Researcher: The target is a stress-response A/B barrel domain-containing protein from Marchantiales: MATGVSMESNALRHIVMIKVADKENIVKMLQKLEILGEGIPGVQWNTFTVNTDIGLIETNYDMVLTIDFPDKKNFFEYQTHPVHVALVEASTPLIASFSVIEFYLAPKQ

The starting minibinder is: QAAFRRYYLQLFQGLADMPDDEDLRRRFADVIEELRAVVAASSARTREERRRARRAFRRILRRLRRLLKEFFRQDQ

Predicted complex (target, then binder):
């Protein structure tokens, strides 16, 4: 039983796995995510990483974005920020599909 | 577009019960129902219908952003 853990205060890991509509879109997506990773005013994250699949299995996702937010407040600020919304809209034609998971990390001390 | 908007709907549906403040919960629920309508409309086929849906979606996210600021100001 996880007593004493506040879910609202915990660091949150947000992972997005992306399948691009065309392989040339990997570079385009990397460029967009690199710019996003430079920061969004008023949004804090602890880590922001993008990795590409090594390409051995064609049916794998092509890319993964991993962001660690210090709390869910920053995660929701990220999700609704106009800069992020604009990126999501611009990315739609580049992406065939995506899968998302969010989970809390161990309580910070 | 539709997949991204469905993700947002699911995300904010999960938030709907988190505020302790009854008035804030009700205001979230109202905006979430508007979001549901926009997500349902995301399969629109005309250019005008698509533009209208995009504008509505952006408006809803701005309202959600304001409600989130209220929610977290209550220091959750």
């Amino acid at each position: 039983m996880a007593t004493g853990v506040s879910m609202e205060s915990n660091a949150l890991r947000h992972i997005v796995m992306i399948k691009v509509a065309d392989k040339e879109n990997i570079v385009k997506m990397l460029q967009k995510l690199e710019i996003l990773g430079e920061g969004i005013p008023g949004v804090q994250w602890n880590t922001f990483t993008v990795n590409t699949d090594i390409g051995l299995i064609e049916t794998n996702y092509d890319m993964v974005l991993t962001i660690d937010f210090p709390d869910k407040k920053n995660f929701f600020e990220y999700q609704t920020h106009p800069v992020h919304v604009a990126l999501v809209e611009a990315s739609t034609p580049l992406i065939a599909s995506f899968s998302v998971i969010e989970f809390y990390l161990a309580p910070k001390q | 577009q539709a997949a991204f908007r469905r993700y947002y709907l699911q995300l904010f549906q999960g938030l709907a019960d988190m505020p302790d403040d009854e008035d804030l919960r009700r205001r979230f629920a109202d905006v979430i129902e508007e979001l549901r309508a926009v997500v349902a409309a995301s399969s629109a086929r005309t250019r005008e219908e698509r533009r209208r849906a995009r504008r509505a979606f952006r408006r809803i996210l701005r309202r959600l952003r304001r409600l989130l600021k209220e929610f977290f100001r209550q220091d959750q």

Modeller: All structures and outcomes here are computed predictions, untested by experiment.

Researcher: Binder Met18 rests against target Lys72, and Phe57 grazes target Val85 and Glu89. Does p.Met18Ser+p.Phe57Leu make a poorer binder?

Modeller: Yes, it is predicted to be poorer, so the starting design remains the incumbent. Neither replacement holds a contact, and binder Tyr8 loses a hydrogen bond to target Gln79. The smaller side chains probably lack reach.

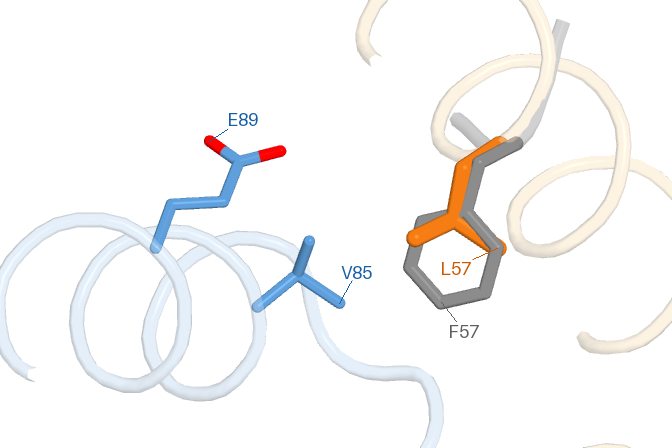
The p.Phe57Leu edit beside target Val85 and Glu89, with the old side chain gray, the new orange and the target blue. Each close-up shows one of several predicted models, with close polar atoms joined by dashes; the text follows the consensus of the predictions, so the two can differ.

Researcher: Binder Leu11, Phe12 and Leu68 all touch target Phe76. Is p.Leu11Asn+p.Phe12Met+p.Leu68Lys worth pursuing?

Modeller: No, predicted binding is far worse, with no reliable placement. Polar replacements plausibly suit that aromatic ring poorly.

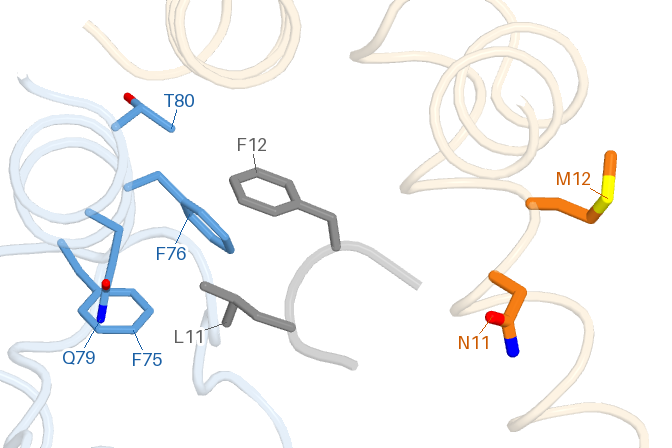
The p.Leu11Asn+p.Phe12Met edits, overlaid on the earlier pose, near target Phe75, Phe76, Gln79 and Thr80.

Researcher: Binder Ala3 touches target Phe98, Leu68 touches target Phe76, and Lys69 forms a salt bridge with target Glu77. Does p.Ala3Met+p.Leu68Ile+p.Lys69Pro improve the binder?

Modeller: It appears so in the predictions, and this becomes the incumbent. Met3 spans target Ile95, Ser97 and Phe98, Ile68 meets target Phe76, Glu77 and Thr80, and Pro69 only brushes the surface. Broader packing may outweigh the lost salt bridge, though no edit is isolated.

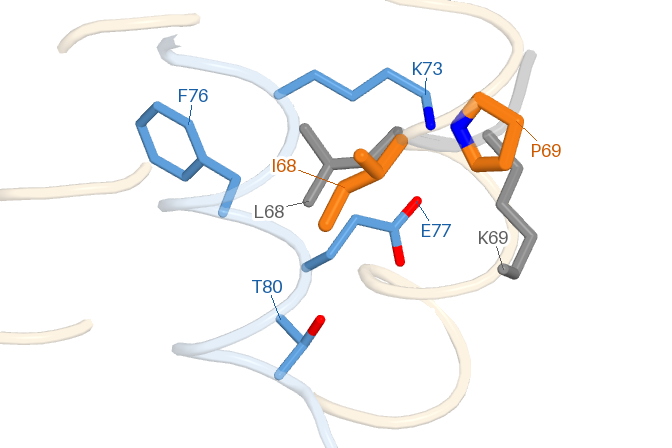
The p.Leu68Ile+p.Lys69Pro edits beside target Lys73, Phe76, Glu77 and Thr80.

Researcher: Binder Gln1 touches target Thr92, Leu11 meets target Phe75, Phe76 and Gln79, and Arg65 bonds with target Glu77 and Thr80. Is p.Gln1Asn+p.Leu11Ile+p.Arg65Ala beneficial, detrimental or neutral?

Modeller: Detrimental, as modelled. Asn1 keeps its contact, but Ile11 misses target Phe76, and Ala65 loses arginine's salt bridge and hydrogen bonds. Either loss could matter.

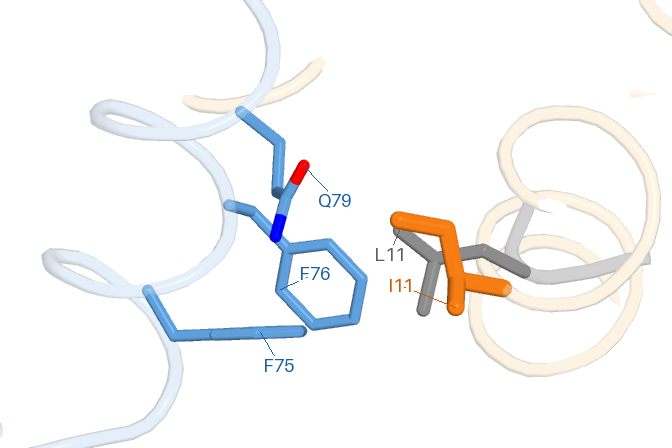
The p.Leu11Ile edit beside target Phe75, Phe76 and Gln79.

Researcher: Binder Tyr8 hydrogen-bonds to target Gln79 and His84, while Arg63 and Arg73 have no lasting contacts. Does p.Tyr8Phe+p.Arg63Ile+p.Arg73Glu weaken binding?

Modeller: Yes, predicted binding is much weaker, and the pose is uncertain. Removing tyrosine's hydroxyl is a plausible cause, though the charge changes may contribute.

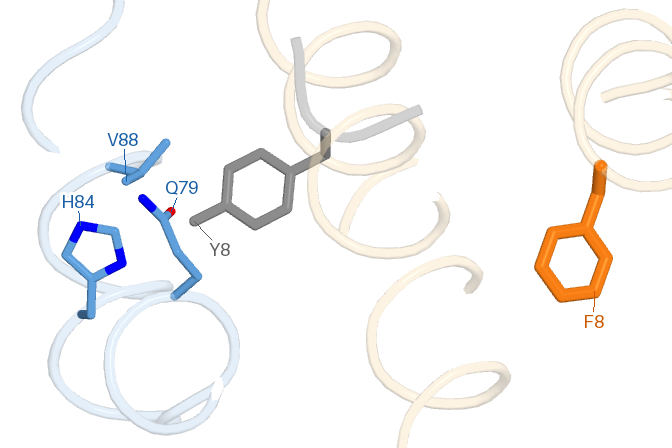
The p.Tyr8Phe edit, overlaid on the earlier pose, near target Gln79, His84 and Val88.

Researcher: Binder Phe28 in helix 2 and Arg50 in helix 3 make no steady contact. Would p.Phe28Leu+p.Arg50Gln be preferred over the incumbent?

Modeller: Yes, it is predicted to bind better and becomes the incumbent. Binder Gln1 gains a hydrogen bond to target Glu89's backbone, and Leu61 reaches target Thr80, while Leu11 and Phe12 release target Gln79 and Thr80. Neither new residue engages the target, so the effect is presumably indirect.

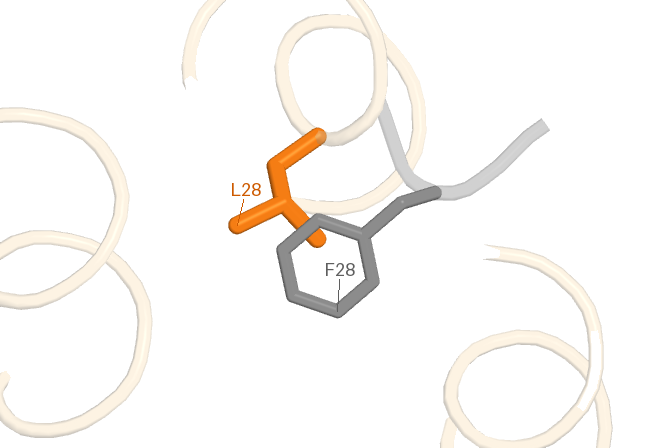
The p.Phe28Leu edit, with no target residue near enough to draw.

Researcher: Binder Leu11 now touches target Phe75 and Phe76, while loop residues Arg45 and Asp75 lack target partners. Does p.Leu11Ile+p.Arg45Pro+p.Asp75Leu make a poorer binder?

Modeller: Yes, far poorer by prediction. The binder shifts, and Ile11 touches only target Gln79. Isoleucine's branch near the backbone may fit the aromatic pair badly, and proline could reshape its loop.

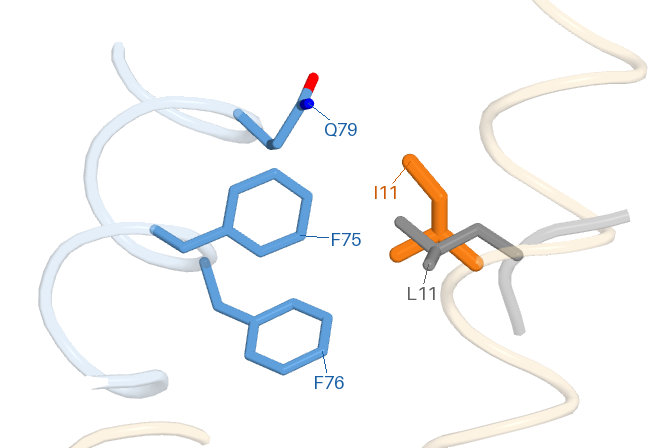
The p.Leu11Ile edit near target Phe75, Phe76 and Gln79.

Researcher: Binder Leu61 leans on target Thr80, while Gly14 and Asp75 hold no contacts. Is p.Gly14Ala+p.Leu61Ala+p.Asp75Leu worth pursuing?

Modeller: No, computed binding is far worse, without a dependable pose. Shortening Leu61 may remove support for helix 3.

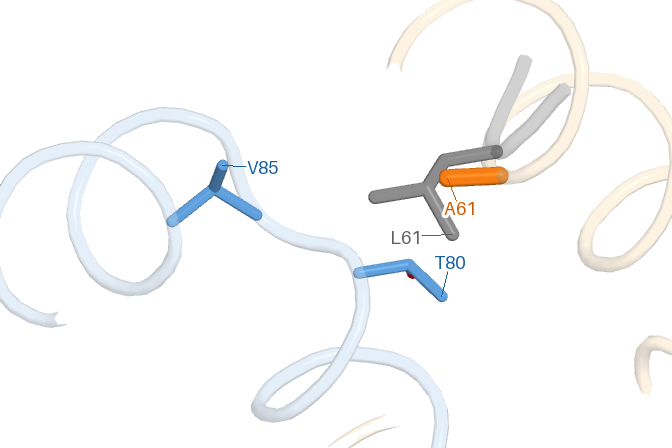
The p.Leu61Ala edit, overlaid on the earlier pose, near target Thr80 and Val85.

Researcher: In binder helix 3, Arg54 touches target Glu89 and Arg65 pairs with target Glu77. Does p.Arg54Ala+p.Arg65Ala improve the binder?

Modeller: It appears not; predicted binding worsens. The alanines merely skim the target, and the salt bridge disappears. These glutamates probably favor long, positive partners.

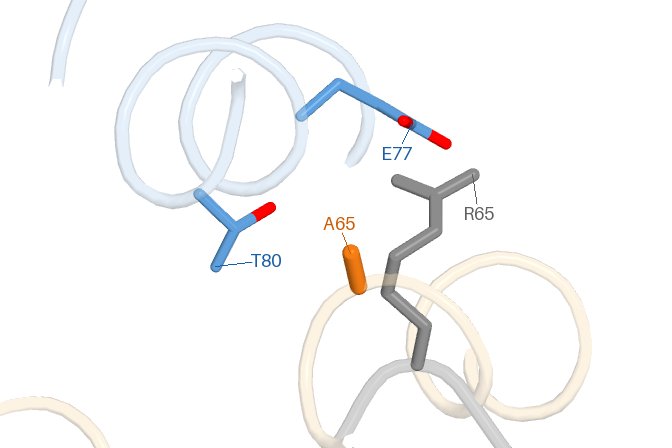
The p.Arg65Ala edit beside target Glu77 and Thr80.

Researcher: Among binder Glu34, Leu61 and Asp75, only Leu61 touches the target, at Thr80. Which label fits p.Glu34Arg+p.Leu61Ala+p.Asp75Leu: beneficial, detrimental or neutral?

Modeller: Strongly detrimental in the predictions, with no trustworthy placement. The recurring p.Leu61Ala+p.Asp75Leu pair is suspect, but its members' effects cannot be separated.

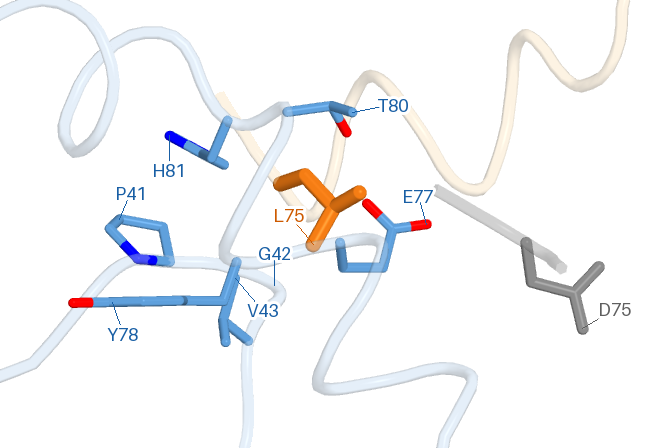
The p.Asp75Leu edit, overlaid on the earlier pose, near target residues including Gly42, Glu77 and Tyr78.

Researcher: Binder Gln1 engages target Glu89 and Thr92, while Ala16 and Asp75 lack contacts. Does p.Gln1Ser+p.Ala16Val+p.Asp75Leu weaken binding?

Modeller: Yes, it is expected to be weaker. Ser1 keeps target Thr92 but loses the Glu89 hydrogen bond, perhaps being too short. Binder Phe71 also leaves target Lys72 and Phe76.

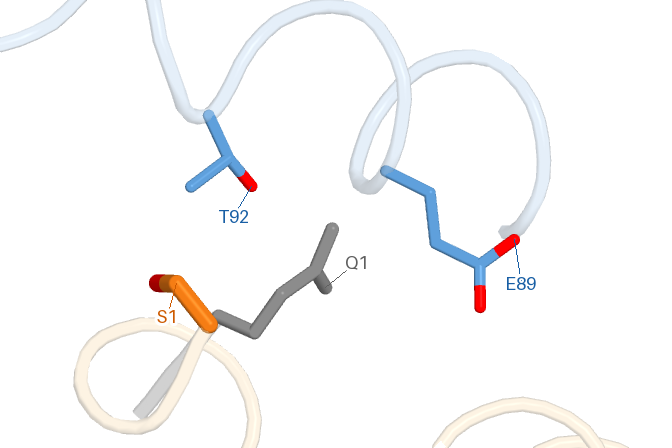
The p.Gln1Ser edit beside target Glu89 and Thr92.

Researcher: Binder Val31 and Ala53 sit in helices without engaging the target. Would p.Val31Ala+p.Ala53Gly be preferred?

Modeller: No, the incumbent is predicted to bind better. Neither replacement makes contact, yet binder Gln1 and Arg54 lose target Glu89. Reduced internal packing or glycine's flexibility might loosen the helices.

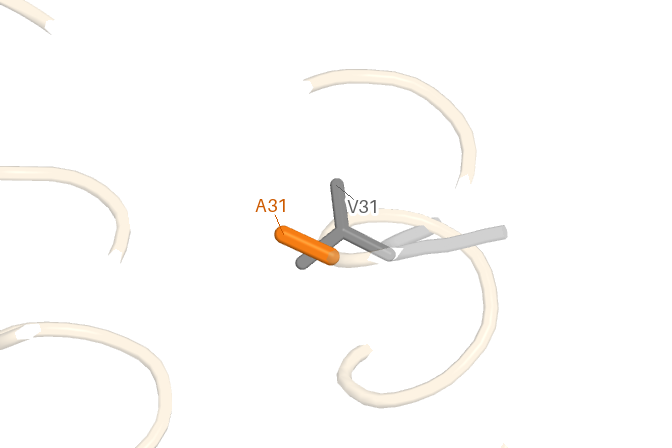
The p.Val31Ala edit, with no target residue in drawing range.

Researcher: Binder Leu15 touches target Phe76, and Arg54 touches target Glu89. Does p.Leu15Trp+p.Arg54Glu make a poorer binder?

Modeller: Yes, a far poorer one, as modelled. Trp15 retains target Phe76, but Glu54 puts negative charge beside target Glu89, and binder Arg65 loses its salt bridge. Repulsion probably contributes, and tryptophan's bulk may too.

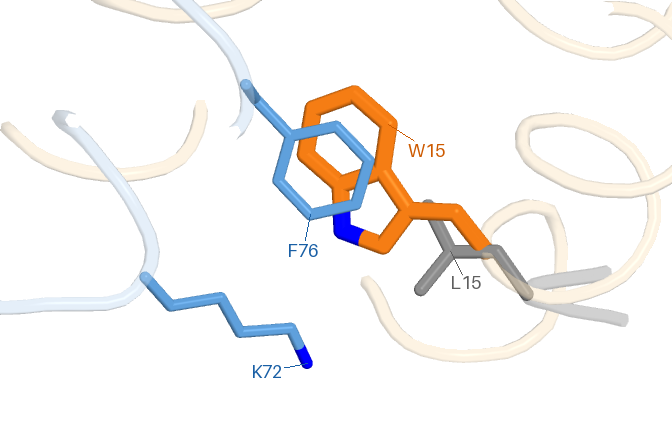
The p.Leu15Trp edit beside target Lys72 and Phe76.

Researcher: Binder Phe12 lies against target Phe76, and Leu61 against target Thr80. Is p.Phe12Tyr+p.Leu61Ala worth pursuing?

Modeller: No, predicted binding falls sharply. The binder moves, and both positions lose their contacts. The added hydroxyl may suit this nonpolar patch poorly, while alanine likely leaves a gap.

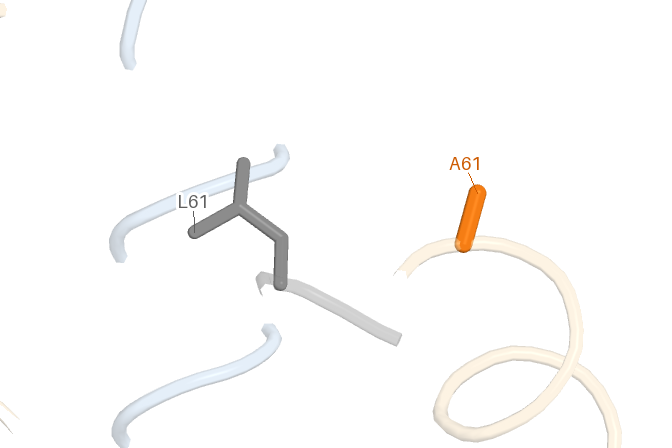
The p.Leu61Ala edit, with the old binder overlaid on the new pose and no target residue near enough to draw.

Researcher: Binder Phe4 nestles among target Val88, Thr92, Ile95 and Phe98. In the binder's tail, Phe72 touches target Phe76, Glu77 and Thr80, and Arg73 now hydrogen-bonds to target Gly42, Asn74 and Glu77. Does p.Phe4His+p.Phe72Leu+p.Arg73Tyr improve things?

Modeller: It appears not; modelled binding worsens. His4 hydrogen-bonds to target Thr92 but loses Ile95 and Phe98. Leu72 touches target Lys72 and Phe76, and Tyr73 retains only target Lys73. The new contacts seemingly cannot repay the lost packing and tail bonds.

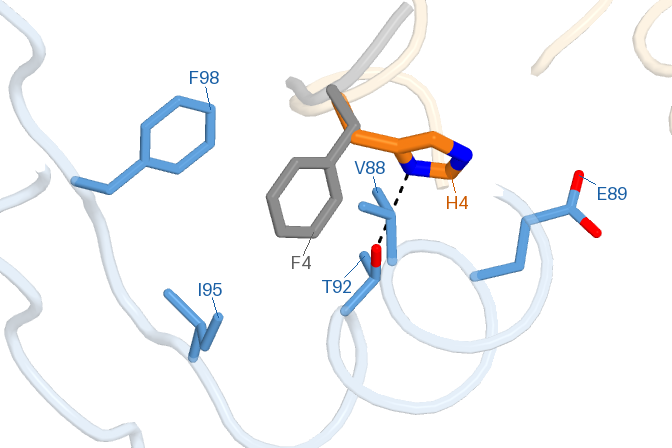
The p.Phe4His edit among target Val88, Glu89, Thr92, Ile95 and Phe98.

Researcher: Binder Arg65 pairs with target Glu77, while Asp75 has no target partner. Is p.Arg65Ala+p.Asp75Leu beneficial, detrimental or neutral?

Modeller: Strongly detrimental, by prediction. Ala65 only grazes target Thr80, and Leu75 target Glu8. Losing the salt bridge probably hurts, and leucine finds little packing to compensate.

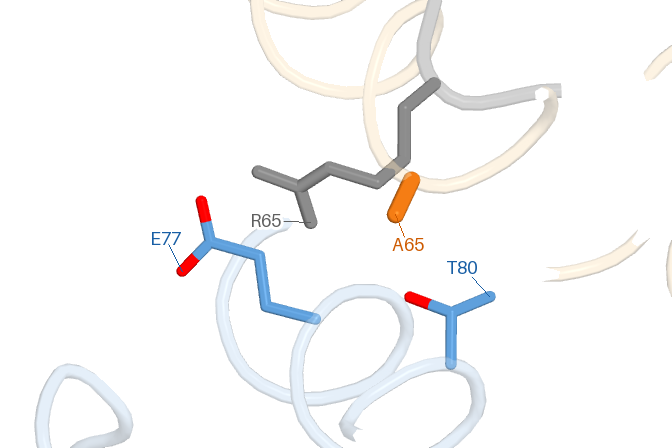
The p.Arg65Ala edit near target Glu77 and Thr80.

Researcher: Binder Tyr8 bonds to target Gln79 and His84, and Leu11 covers target Phe75 and Phe76. Does p.Tyr8Phe+p.Leu11Ile weaken binding?

Modeller: Yes, computed binding is much weaker. Phe8 touches target Gln79 without any hydrogen bonds, and Ile11 keeps only target Phe75. Even conservative edits seem costly where a hydroxyl or precise shape makes the contact.

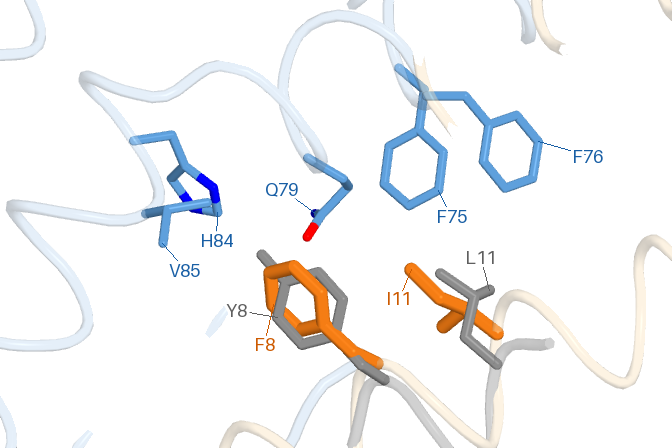
The p.Tyr8Phe+p.Leu11Ile edits beside target Phe75, Phe76, Gln79, His84 and Val85.

Researcher: Binder Phe4 occupies the patch around target Ile95, while Tyr7 hydrogen-bonds to target Gln79 and Glu102 and touches Phe98 and Val100. Would p.Phe4Val+p.Tyr7Trp be preferred?

Modeller: No, the incumbent is predicted to bind far better. The variant has no convincing placement. Valine may underfill the patch, and tryptophan is bulkier than tyrosine and lacks its hydroxyl.

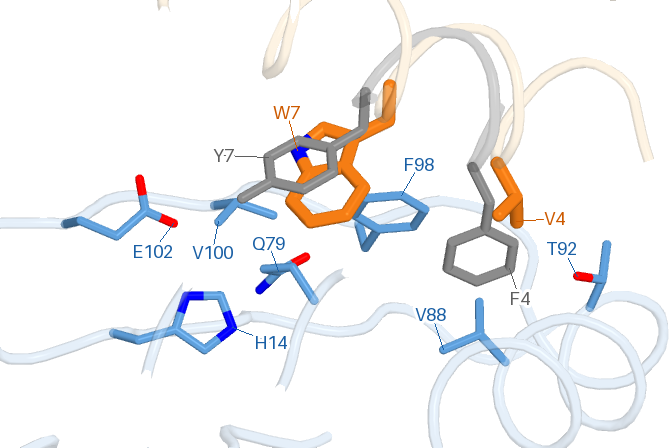
The p.Phe4Val+p.Tyr7Trp edits, overlaid on the earlier pose, near target residues including Gln79, Val88, Phe98 and Glu102.

Researcher: Which design is best overall?

Modeller: The predictions favor the incumbent, carrying p.Ala3Met+p.Phe28Leu+p.Arg50Gln+p.Leu68Ile+p.Lys69Pro: QAMFRRYYLQLFQGLADMPDDEDLRRRLADVIEELRAVVAASSARTREEQRRARRAFRRILRRLRRLIPEFFRQDQ

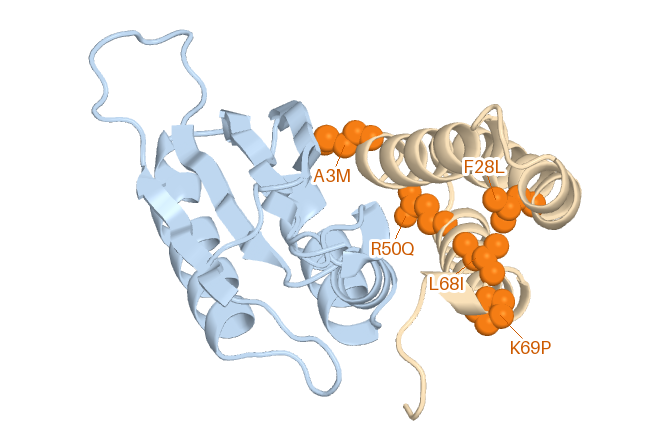
The final complex, target pale blue and binder pale orange, with side chains changed from the start as orange spheres.

Researcher: What does this target want from a binder?

Modeller: The predictions favor nonpolar side chains from helix 1 on two patches: Met3 and Phe4 against target Ile95 and Phe98, and Leu11, Phe12 and Leu15 around target Phe76. Between them, tyrosines at binder positions 7 and 8 supply hydrogen bonds to target Gln79, His84 and Glu102.

They also favor long polar or positive partners for the acidic residues: binder Gln1, Arg54 and Arg58 at target Glu89, and Arg65 at target Glu77. Binder Leu61 adds bulk against target Thr80, while the tail contributes aromatic packing through Phe71 and Phe72 and hydrogen bonds through Arg73.

They disfavor isoleucine or asparagine at binder position 11, losing Tyr8's hydroxyl, shrinking Phe4, Leu61 or Arg65, negative charge at 54 and leucine at 75. Positions away from the interface can matter too. Every variant combines edits, so each single-position preference remains an inference.